# A nanobody against a four-helix bundle from Prevotella koreensis

The starting design is a nanobody (VHH) of 114 residues that lies along the helices of a four-helix bundle protein from Prevotella koreensis. The target sequence may represent one domain of that protein. All structures and outcomes here reflect a computational picture of the interface rather than laboratory measurements.

Target: MDIFSYRNLRVYQGALLLVTSIYNVVKCFPIEERYALSDQLRRAIVSVPSNLAEGLSRYSRKEQLHFMELSYGSLMEVMCQIEISKSLGYINEELFYSIESDIIVIAKQLSGLRKSLQASLNKKE

Starting nanobody: QVQLVESGGGLVQAEGSLRLSCLVSGDIDDDYVNGWYRQAPGKQREFVARIDDDGKQAYADSVRGRFTISKDNSKKTLYLQMGSLQPEDTAVYYCRLSFNAFYWGQGTQVTVSS

Modelled complex:
């Protein structure tokens, strides 16, 4: 029995690693961002694995898909905020492209999961 | 355990070419080794090129049109074909393992003489 089946997903495991990376990144942001960009980044990145876990706890494929879309949207919000962070000079190019590369890996894994769930939903009828 | 071994660097004259290889050992998803970075003496490491699992490529502006990234998943090897090399390309070149922000391969030195 696996009550926590989301733990077995590569995308969930990668999302947790990305959370750690983002939290380390925002530690270096200026103090004036504590309740602004730093806070927004933390909330957005935590939502990525949180929505994965919540979605996979649902019985309905439609609800599962809904939470996968929410997770994907949160990941896009993170990417936007990382772009803002680069523009403000808070992260250098090496770190920016490293994070972008990790986000792309997660985004493609989410897209694959979404396609699988959609295919399963289409076959139920 | 995962290890990254860069090779193919060396001394080359300006306008010359080199092909770098990044050999990946250990159990790891092919999608997780997909980018090249470089660090010139006294400078911060910078992005060079990336190839995604669907073959989509991205390049730093400074190398676009001169460098080509490619991947051979059967050999677990990431490549960087460098053409029209200039002295400014002199650096240690690294490949990167995804989700390990602090792990880098050993690097391979590229030196371009004028």
């Amino acid at each position: 029995m696996d009550i926590f089946s989301y733990r077995n997903l590569r995308v969930y495991q990668g999302a947790l690693l990305l959370v750690t990376s983002i939290y380390n990144v925002v530690k270096c942001f200026p103090i004036e961002e504590r309740y602004a960009l730093s806070d927004q980044l933390r909330r957005a990145i935590v939502s990525v694995p949180s929505n994965l876990a919540e979605g996979l706890s649902r019985y309905s494929r439609k609800e599962q898909l809904h939470f996968m879309e929410l997770s994907y949207g949160s990941l896009m919000e993170v990417m936007c905020q990382i772009e803002i962070s680069k523009s403000l000079g808070y992260i250098n190019e090496e770190l920016f492209y490293s994070i972008e590369s990790d986000i792309i890996v997660i985004a493609k894994q989410l897209s694959g999961l979404r396609k699988s769930l959609q295919a399963s939903l289409n076959k139920k009828e | 355990q995962v290890q990254l071994v860069e090779s193919g660097g060396g001394l080359v004259q300006a306008e010359g070419s080199l092909r770098l290889s990044c050999l990946v050992s250990g159990d790891i998803d092919d999608d997780y080794v997909n980018g090249w970075y470089r660090q010139a003496p006294g400078k911060q490491r910078e992005f060079v090129a990336r190839i995604d699992d669907d073959g989509k490529q991205a390049y730093a502006d400074s190398v676009r049109g001169r460098f080509t990234i490619s991947k051979d998943n059967s050999k677990k090897t990431l490549y960087l074909q460098m053409g029209s090399l200039q002295p400014e390309d002199t650096a240690v070149y690294y490949c990167r393992l995804s989700f390990n922000a602090f792990y880098w391969g050993q690097g391979t030195q590229v030196t371009v003489s004028s």

Numbering is sequential along each chain and follows no antibody scheme. The nanobody's framework residues Tyr37, Arg45, Phe47 and Trp104 rest on the target's Glu94 and Tyr97. In CDR2, Arg50 pairs with target Glu100, while Asp53 and Asp54 pair with target Lys108. CDR1 reaches the target's Arg10, Ser101, Val105 and Gln109, and CDR3 spans the surface from target Leu17 to target Asp102.

Every replacement is made in the nanobody. Each design is built on the baseline, the best design so far, and compared with it.

## CDR1 and CDR3 near the target's Arg10 and Asp102

Asp29Glu lengthens a CDR1 side chain that forms a salt bridge with target Arg10. Predicted binding is essentially unchanged, and the baseline stays. Glu29 keeps the bridge and also lies against the arginine, so the extra methylene seems to be tolerated without adding much.

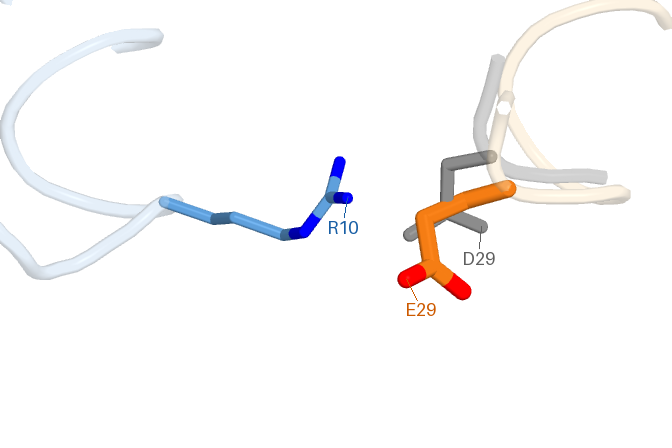
Asp29Glu beside target Arg10, with the old side chain gray, the new one orange and target residues blue. Each close-up shows one of several predicted models, with close polar atoms joined by dashes; a bond that most other predictions lack is treated as absent in the text.

Arg96Thr replaces a CDR3 arginine that forms a salt bridge with target Asp102, rests on target Ser98 and hydrogen-bonds to that serine's side chain and backbone. Predicted binding is much weaker, and no reliable pose emerges. Threonine is short and neutral, so it probably cannot stand in for a long cation that engages both residues.

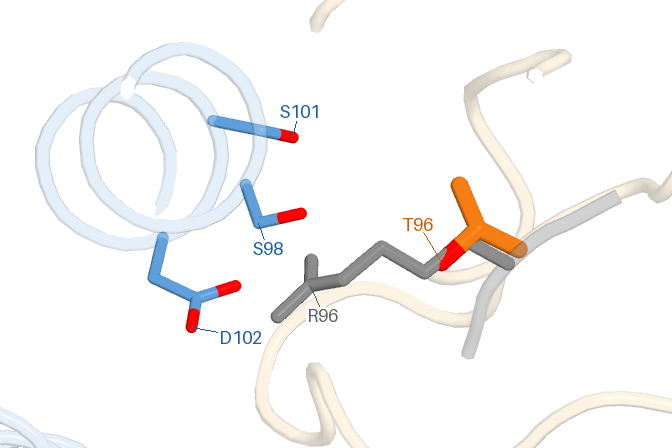
Arg96Thr, laid onto the earlier design's pose, with target Ser98, Ser101 and Asp102.

Gln57Thr/Phe99Ala/Asn100Asp alters CDR2 and CDR3 together. Gln57 and Asn100 have no lasting target contact, whereas Phe99 lies against the target's Gly14, Leu17, Asp102, Val105 and Ile106 and makes a backbone hydrogen bond to Asp102. Predicted binding is stronger, and this design becomes the baseline.

The pose shifts. Ala99 only grazes target Val105 and Gln109, Asp100 brushes target Arg10, Gly14 and Leu17, and Thr57 stays clear of the target. The nanobody's Asp31 settles against target Lys108, and its Val33 against target Ser101 and Ile104. Meanwhile Tyr32 loses its packing on target Val105, and Asn34 and Arg50 let go of target Ser101. Removing the bulky ring may let the loops seat differently, but no single replacement can be credited.

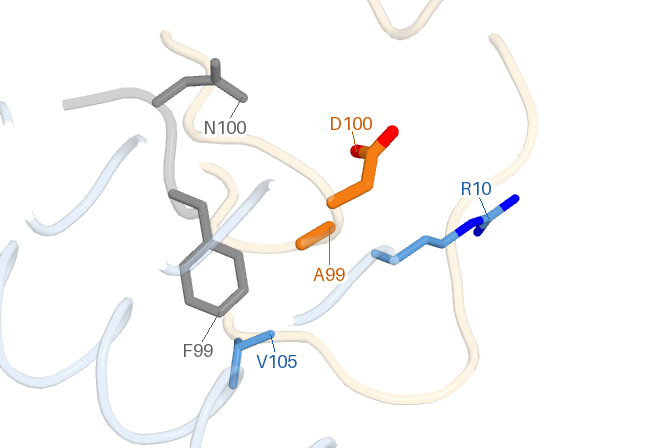
Phe99Ala/Asn100Asp near target Arg10 and Val105, with the old binder laid onto the new pose.

Phe102Gly removes a CDR3 ring that rests on the target's Leu17 and Asp102. The design is predicted to bind much more weakly and is set aside. Gly102 makes no lasting contact, which suggests that the ring supplies useful cover between two helices. Glycine may also loosen the loop.

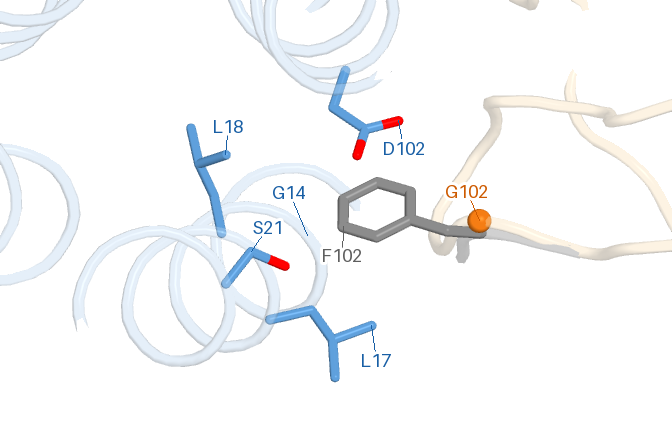
Phe102Gly with target Gly14, Leu17, Leu18, Ser21 and Asp102.

Asp29Met puts a nonpolar chain in place of the aspartate, which in this baseline both lies against target Arg10 and forms a salt bridge with it. The result is much weaker predicted binding, with no dependable pose. A long hydrophobic group may be a poor neighbor for the arginine, although there are no modelled contacts to confirm this.

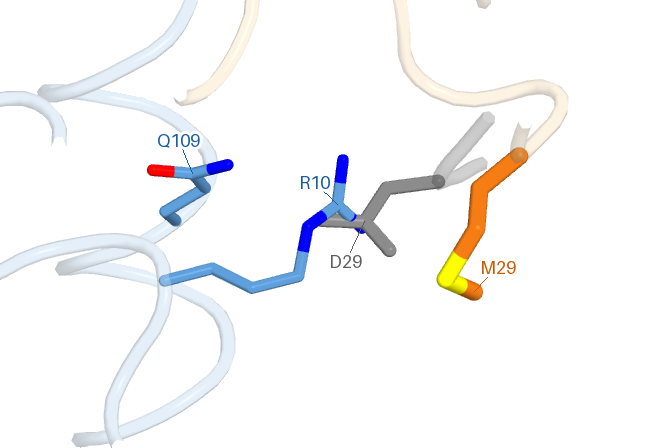
Asp29Met with target Arg10 and Gln109.

## The helix bearing the target's Ser98 and Lys108, and its neighbor

Asp31Thr changes the CDR1 residue that leans on target Lys108. Predicted binding becomes stronger, and the replacement is carried forward. Thr31 keeps the lysine contact and adds one with target Val105. The aspartate was packing without forming a salt bridge, so a methyl-bearing side chain plausibly suits the valine and the lysine's hydrocarbon stem better.

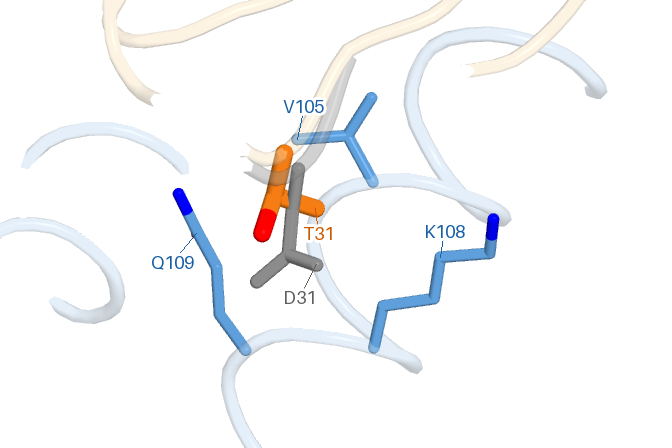
Asp31Thr with target Val105, Lys108 and Gln109.

Arg96Lys swaps one cation for another where arginine rests on target Ser98, hydrogen-bonds to its backbone and pairs with target Asp102. Predicted binding is weaker, so arginine stays. Lys96 retains the salt bridge and backbone bond and gains a hydrogen bond to the serine side chain, but it no longer packs there. Charge appears to do part of the job, with arginine's flat guanidinium group adding a better fit.

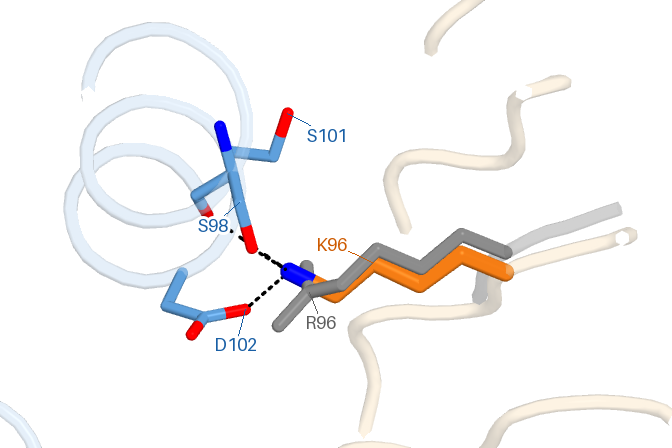
Arg96Lys with target Ser98, Ser101 and Asp102.

Arg96Leu/Ala101Ile/Phe102Trp replaces the same arginine, an alanine that skims target Leu17, and the ring lying on target Leu17 and Asp102. This combination is predicted to bind much more weakly and finds no convincing pose. Losing the arginine could be enough to explain that, so little can be concluded about isoleucine or tryptophan.

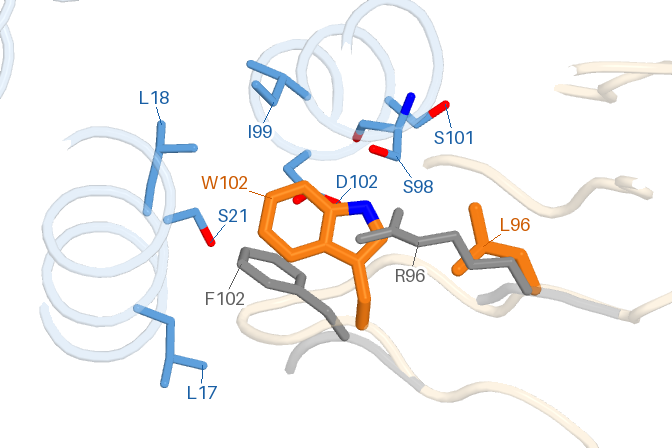
Phe102Trp and Arg96Leu, laid onto the earlier design's pose, with target Leu17, Leu18, Ser21, Ser98, Ile99, Ser101 and Asp102.

Phe102Leu trades the ring on target Leu17 and Asp102 for a branched aliphatic group. Predicted binding is much weaker, and the baseline stands. Leu102 still touches target Asp102 but loses Leu17, while framework Tyr37 exchanges packing on target Ser98 for a hydrogen bond. Hydrophobicity alone seems insufficient here, and the ring's shape probably matters.

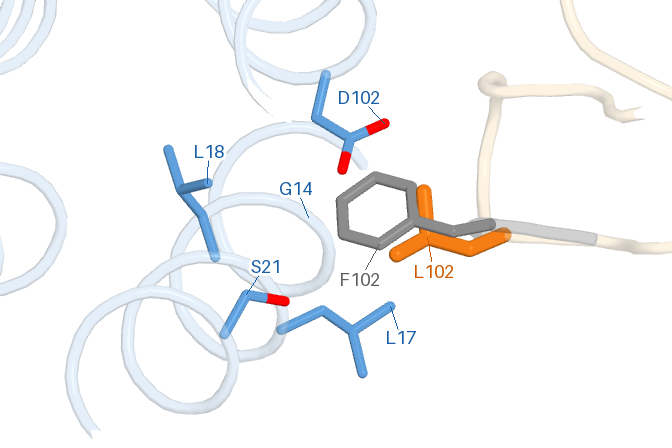
Phe102Leu with target Gly14, Leu17, Leu18, Ser21 and Asp102.

Arg96Gln places a neutral amide where arginine engages target Ser98 and Asp102. With glutamine, predicted binding is much weaker and the pose is uncertain. An amide can donate hydrogen bonds but cannot form a salt bridge. Taken with threonine and lysine, this points to a need for positive charge.

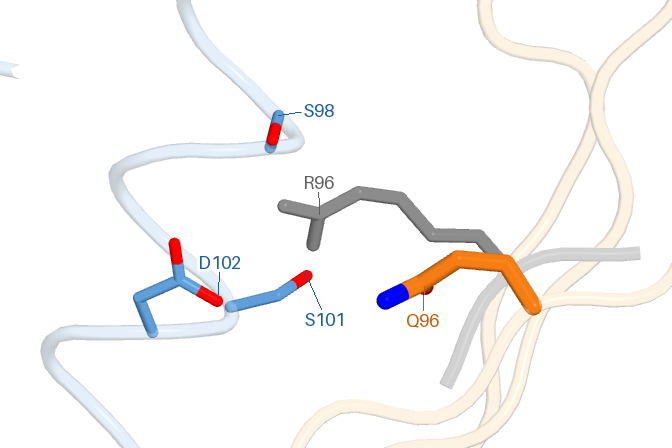
Arg96Gln with target Ser98, Ser101 and Asp102.

Tyr32Val/Asp52Glu/Ala101Tyr involves all three CDRs. Tyr32 grazes target Val105, Asp52 forms a salt bridge with target Lys108, and Ala101 skims target Leu17. Predicted binding turns out much weaker, and none of the replacements is kept. Yet Val32 still grazes the valine, Glu52 keeps its bridge and reaches target Ile104, and Tyr101 rests on Leu17. The nanobody's Asp100 also gains packing and a salt bridge with target Arg10. These contacts do not explain the loss.

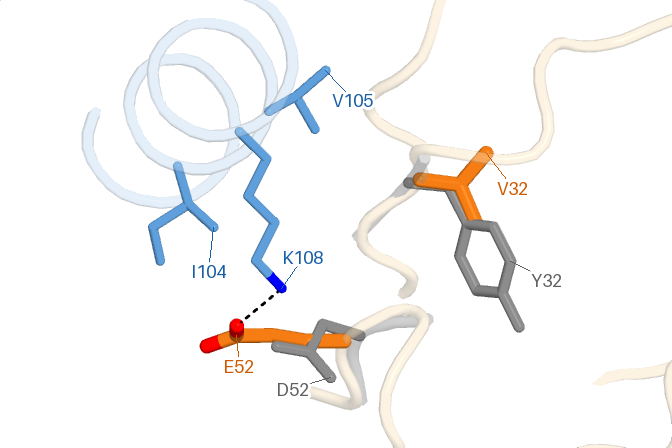
Asp52Glu and Tyr32Val with target Ile104, Val105 and Lys108.

## The loops over the target's Arg10, Leu17 and Val105

Phe102Asp introduces an acid in place of the ring covering target Leu17 and Asp102. Much weaker binding is predicted, and phenylalanine stays. The new aspartate has no lasting contact, and the pose shifts. Thr31 leaves target Val105 and Lys108, and Val33 leaves target Ser101. Tyr32 moves onto target Lys108, Phe47 meets target Glu94, and the nanobody's Glu46 comes close to that like-charged glutamate. Repulsion from the target's own Asp102 probably compounds the loss of the ring.

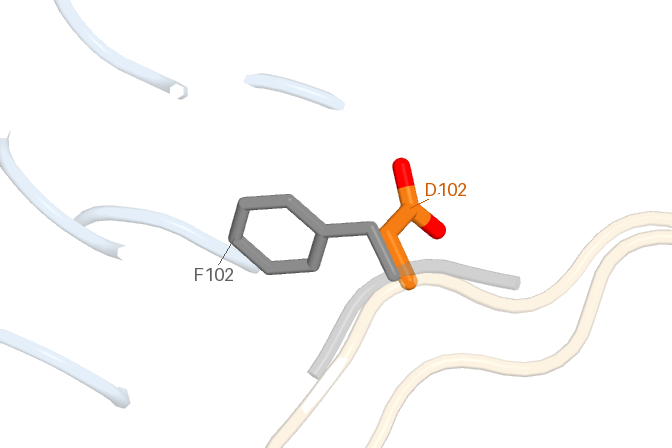
Phe102Asp, with the old binder laid onto the new pose and no target residue close enough to be drawn.

Asp29Gly removes the side chain that, in the current baseline, lies against target Arg10. Predicted binding is stronger, making this the new baseline. Gly29 scarcely touches the arginine, and the nanobody's Asp100 now rests against it. Glycine may make room for this second acid or let CDR1 relax. An acid at position 29 thus seems dispensable in this setting, and methionine's earlier cost more likely reflects its nonpolar bulk than the missing charge.

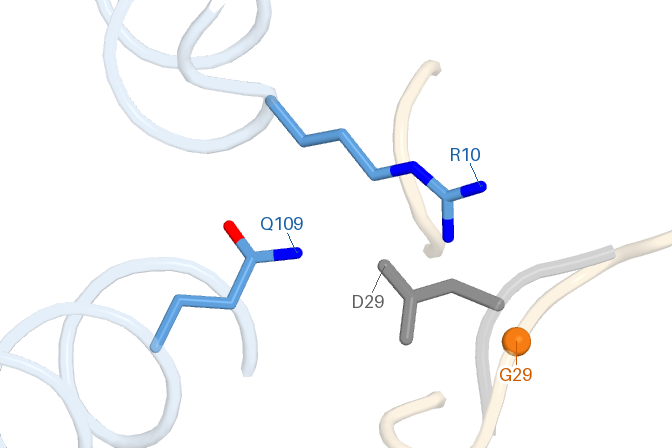
Asp29Gly with target Arg10 and Gln109.

Arg96Asn/Ala101Thr/Phe102Asn puts small polar residues into CDR3. Arg96 holds target Ser98 and Asp102, Ala101 skims target Leu17, and Phe102 now covers target Leu18 as well as Leu17 and Asp102. The prediction is for much weaker binding, so the design is dropped.

Asn96 has no lasting contact, Thr101 only brushes target Leu17, and Asn102 hydrogen-bonds to target Asp102. Arg50 gains packing on target Glu100, but the nanobody's Val33, Tyr37 and Ser98 lose theirs on target Val105, Ser98 and Asp102, respectively. Giving up both the cation and the ring is a likely cause, though their shares cannot be separated.

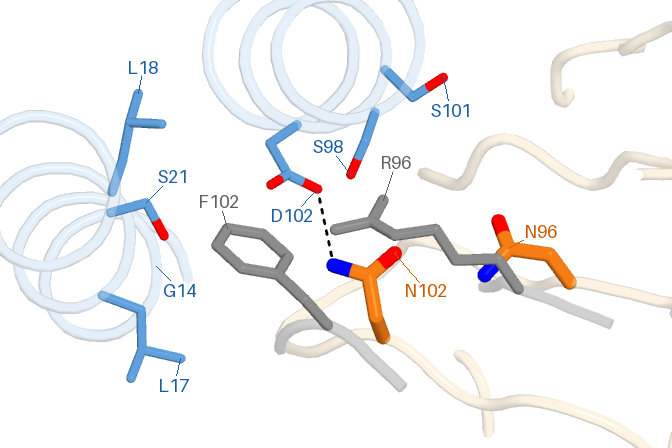
Phe102Asn and Arg96Asn with target Gly14, Leu17, Leu18, Ser21, Ser98, Ser101 and Asp102.

Tyr32Arg replaces a CDR1 ring that makes only glancing contact with target Val105. Predicted binding is much weaker, and the design has no trustworthy pose. So light a contact does not account for the drop. Tyrosine may support the loop's shape, or a cation may be unwelcome near target Lys108.

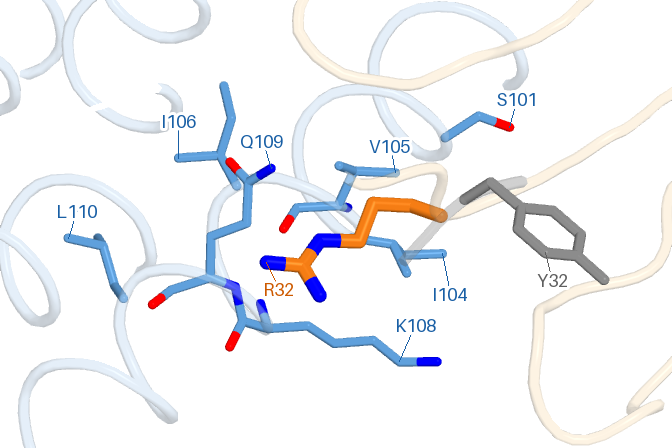
Tyr32Arg, laid onto the earlier design's pose, with target Ser101, Ile104, Val105, Ile106, Lys108, Gln109 and Leu110.

Ala101Phe enlarges the CDR3 residue that skims target Leu17. This design is predicted to bind more weakly, and alanine is retained. Phe101 does pack against the leucine, and Tyr37 gains contact with target Tyr97, so the contacts give no reason for the decline. The added bulk may strain the loop.

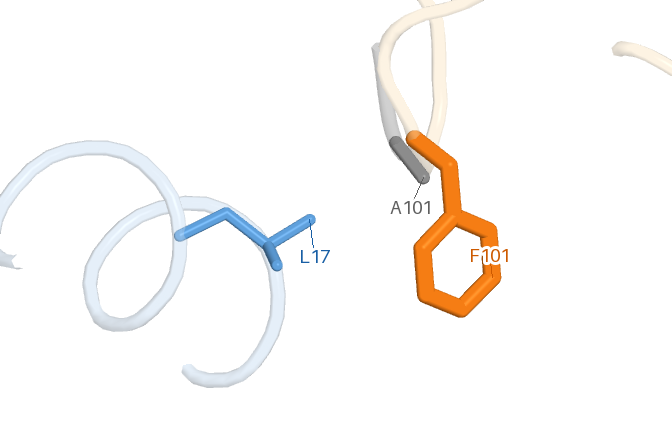
Ala101Phe beside target Leu17.

Phe102His substitutes a smaller, polar ring for the one on target Leu17, Leu18 and Asp102. Predicted binding stays about level, and the baseline is kept. His102 gives up the leucine contacts but hydrogen-bonds to target Asp102. Thr31 gains contact with target Gln109, while Tyr37 loses its packing on target Ser98. A flat ring with a hydrogen bond apparently compensates for the lost packing, as glycine, leucine and aspartate do not.

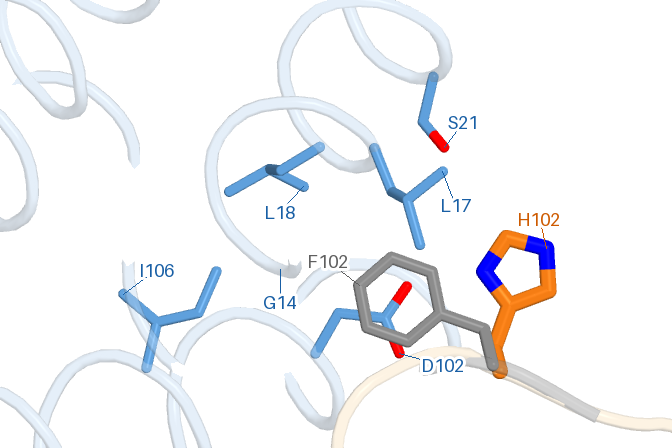
Phe102His with target Gly14, Leu17, Leu18, Ser21, Asp102 and Ile106.

Asp27Asn/Val33Thr/Ser98Asn alters CDR1 and CDR3. Asp27 grazes target Arg10, and Val33 sits on target Ser101, Ile104 and Val105. The nanobody's Ser98 lies against target Ser101 and Asp102 and hydrogen-bonds to the latter. Predicted binding is much weaker, with no settled pose, and the baseline remains. A hydroxyl on a largely nonpolar patch, or a larger residue at position 98, could be responsible, but neither is tested alone.

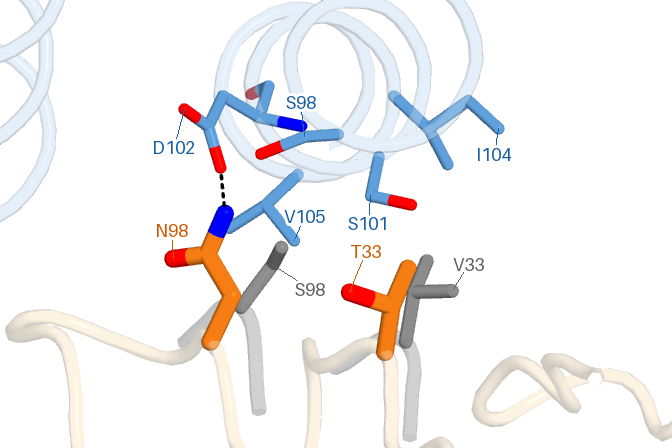
Ser98Asn and Val33Thr with target Ser98, Ser101, Asp102, Ile104 and Val105.

## The whole interface

The best design carries Asp29Gly/Asp31Thr/Gln57Thr/Phe99Ala/Asn100Asp. Its predicted binding is much stronger than that of the starting design, and its interface is modelled with confidence.

Final nanobody: QVQLVESGGGLVQAEGSLRLSCLVSGDIGDTYVNGWYRQAPGKQREFVARIDDDGKTAYADSVRGRFTISKDNSKKTLYLQMGSLQPEDTAVYYCRLSADAFYWGQGTQVTVSS

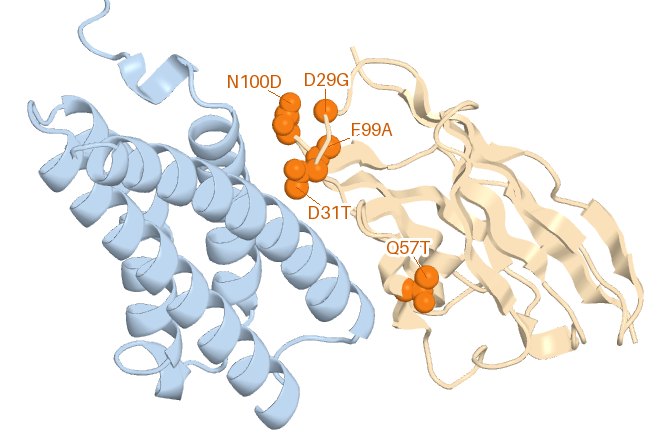
The final complex, with the target pale blue, the binder pale orange and the side chains that differ from the start as orange spheres.

The predictions favor a binder built around the target's Asp102. Position 96 is best filled by arginine, which pairs with that aspartate and holds target Ser98. Position 102 calls for an aromatic ring, either phenylalanine reaching target Leu17 and Leu18 or histidine hydrogen-bonding to the aspartate. The nanobody's Ser98 bonds to the same acid.

In CDR1, the predictions favor compact, branched Thr31 and Val33 over the surface formed by target Ile104, Val105 and the stem of Lys108. Glycine is preferred at position 29, beside an Asp100 that forms a salt bridge with target Arg10 and a hydrogen bond with target Gln109. Ala99 and Asp100 are supported only as part of a joint change with Thr57.

The favored design also matches charges around this center. Its Asp52, Asp53 and Asp54 surround target Lys108, Arg50 meets target Glu100, and Arg45 meets target Glu94. Framework Tyr37 and Phe47 cover the target's Glu93, Glu94, Tyr97 and Ser98, and Gln44 bonds to target Asn92, although none of these contacts is tested by a single replacement.

The predictions argue against neutral residues at position 96, against glycine, leucine or aspartate at 102, and against methionine at 29, arginine at 32 or a bulky ring at 101. On this target, added contacts do not by themselves mean stronger predicted binding.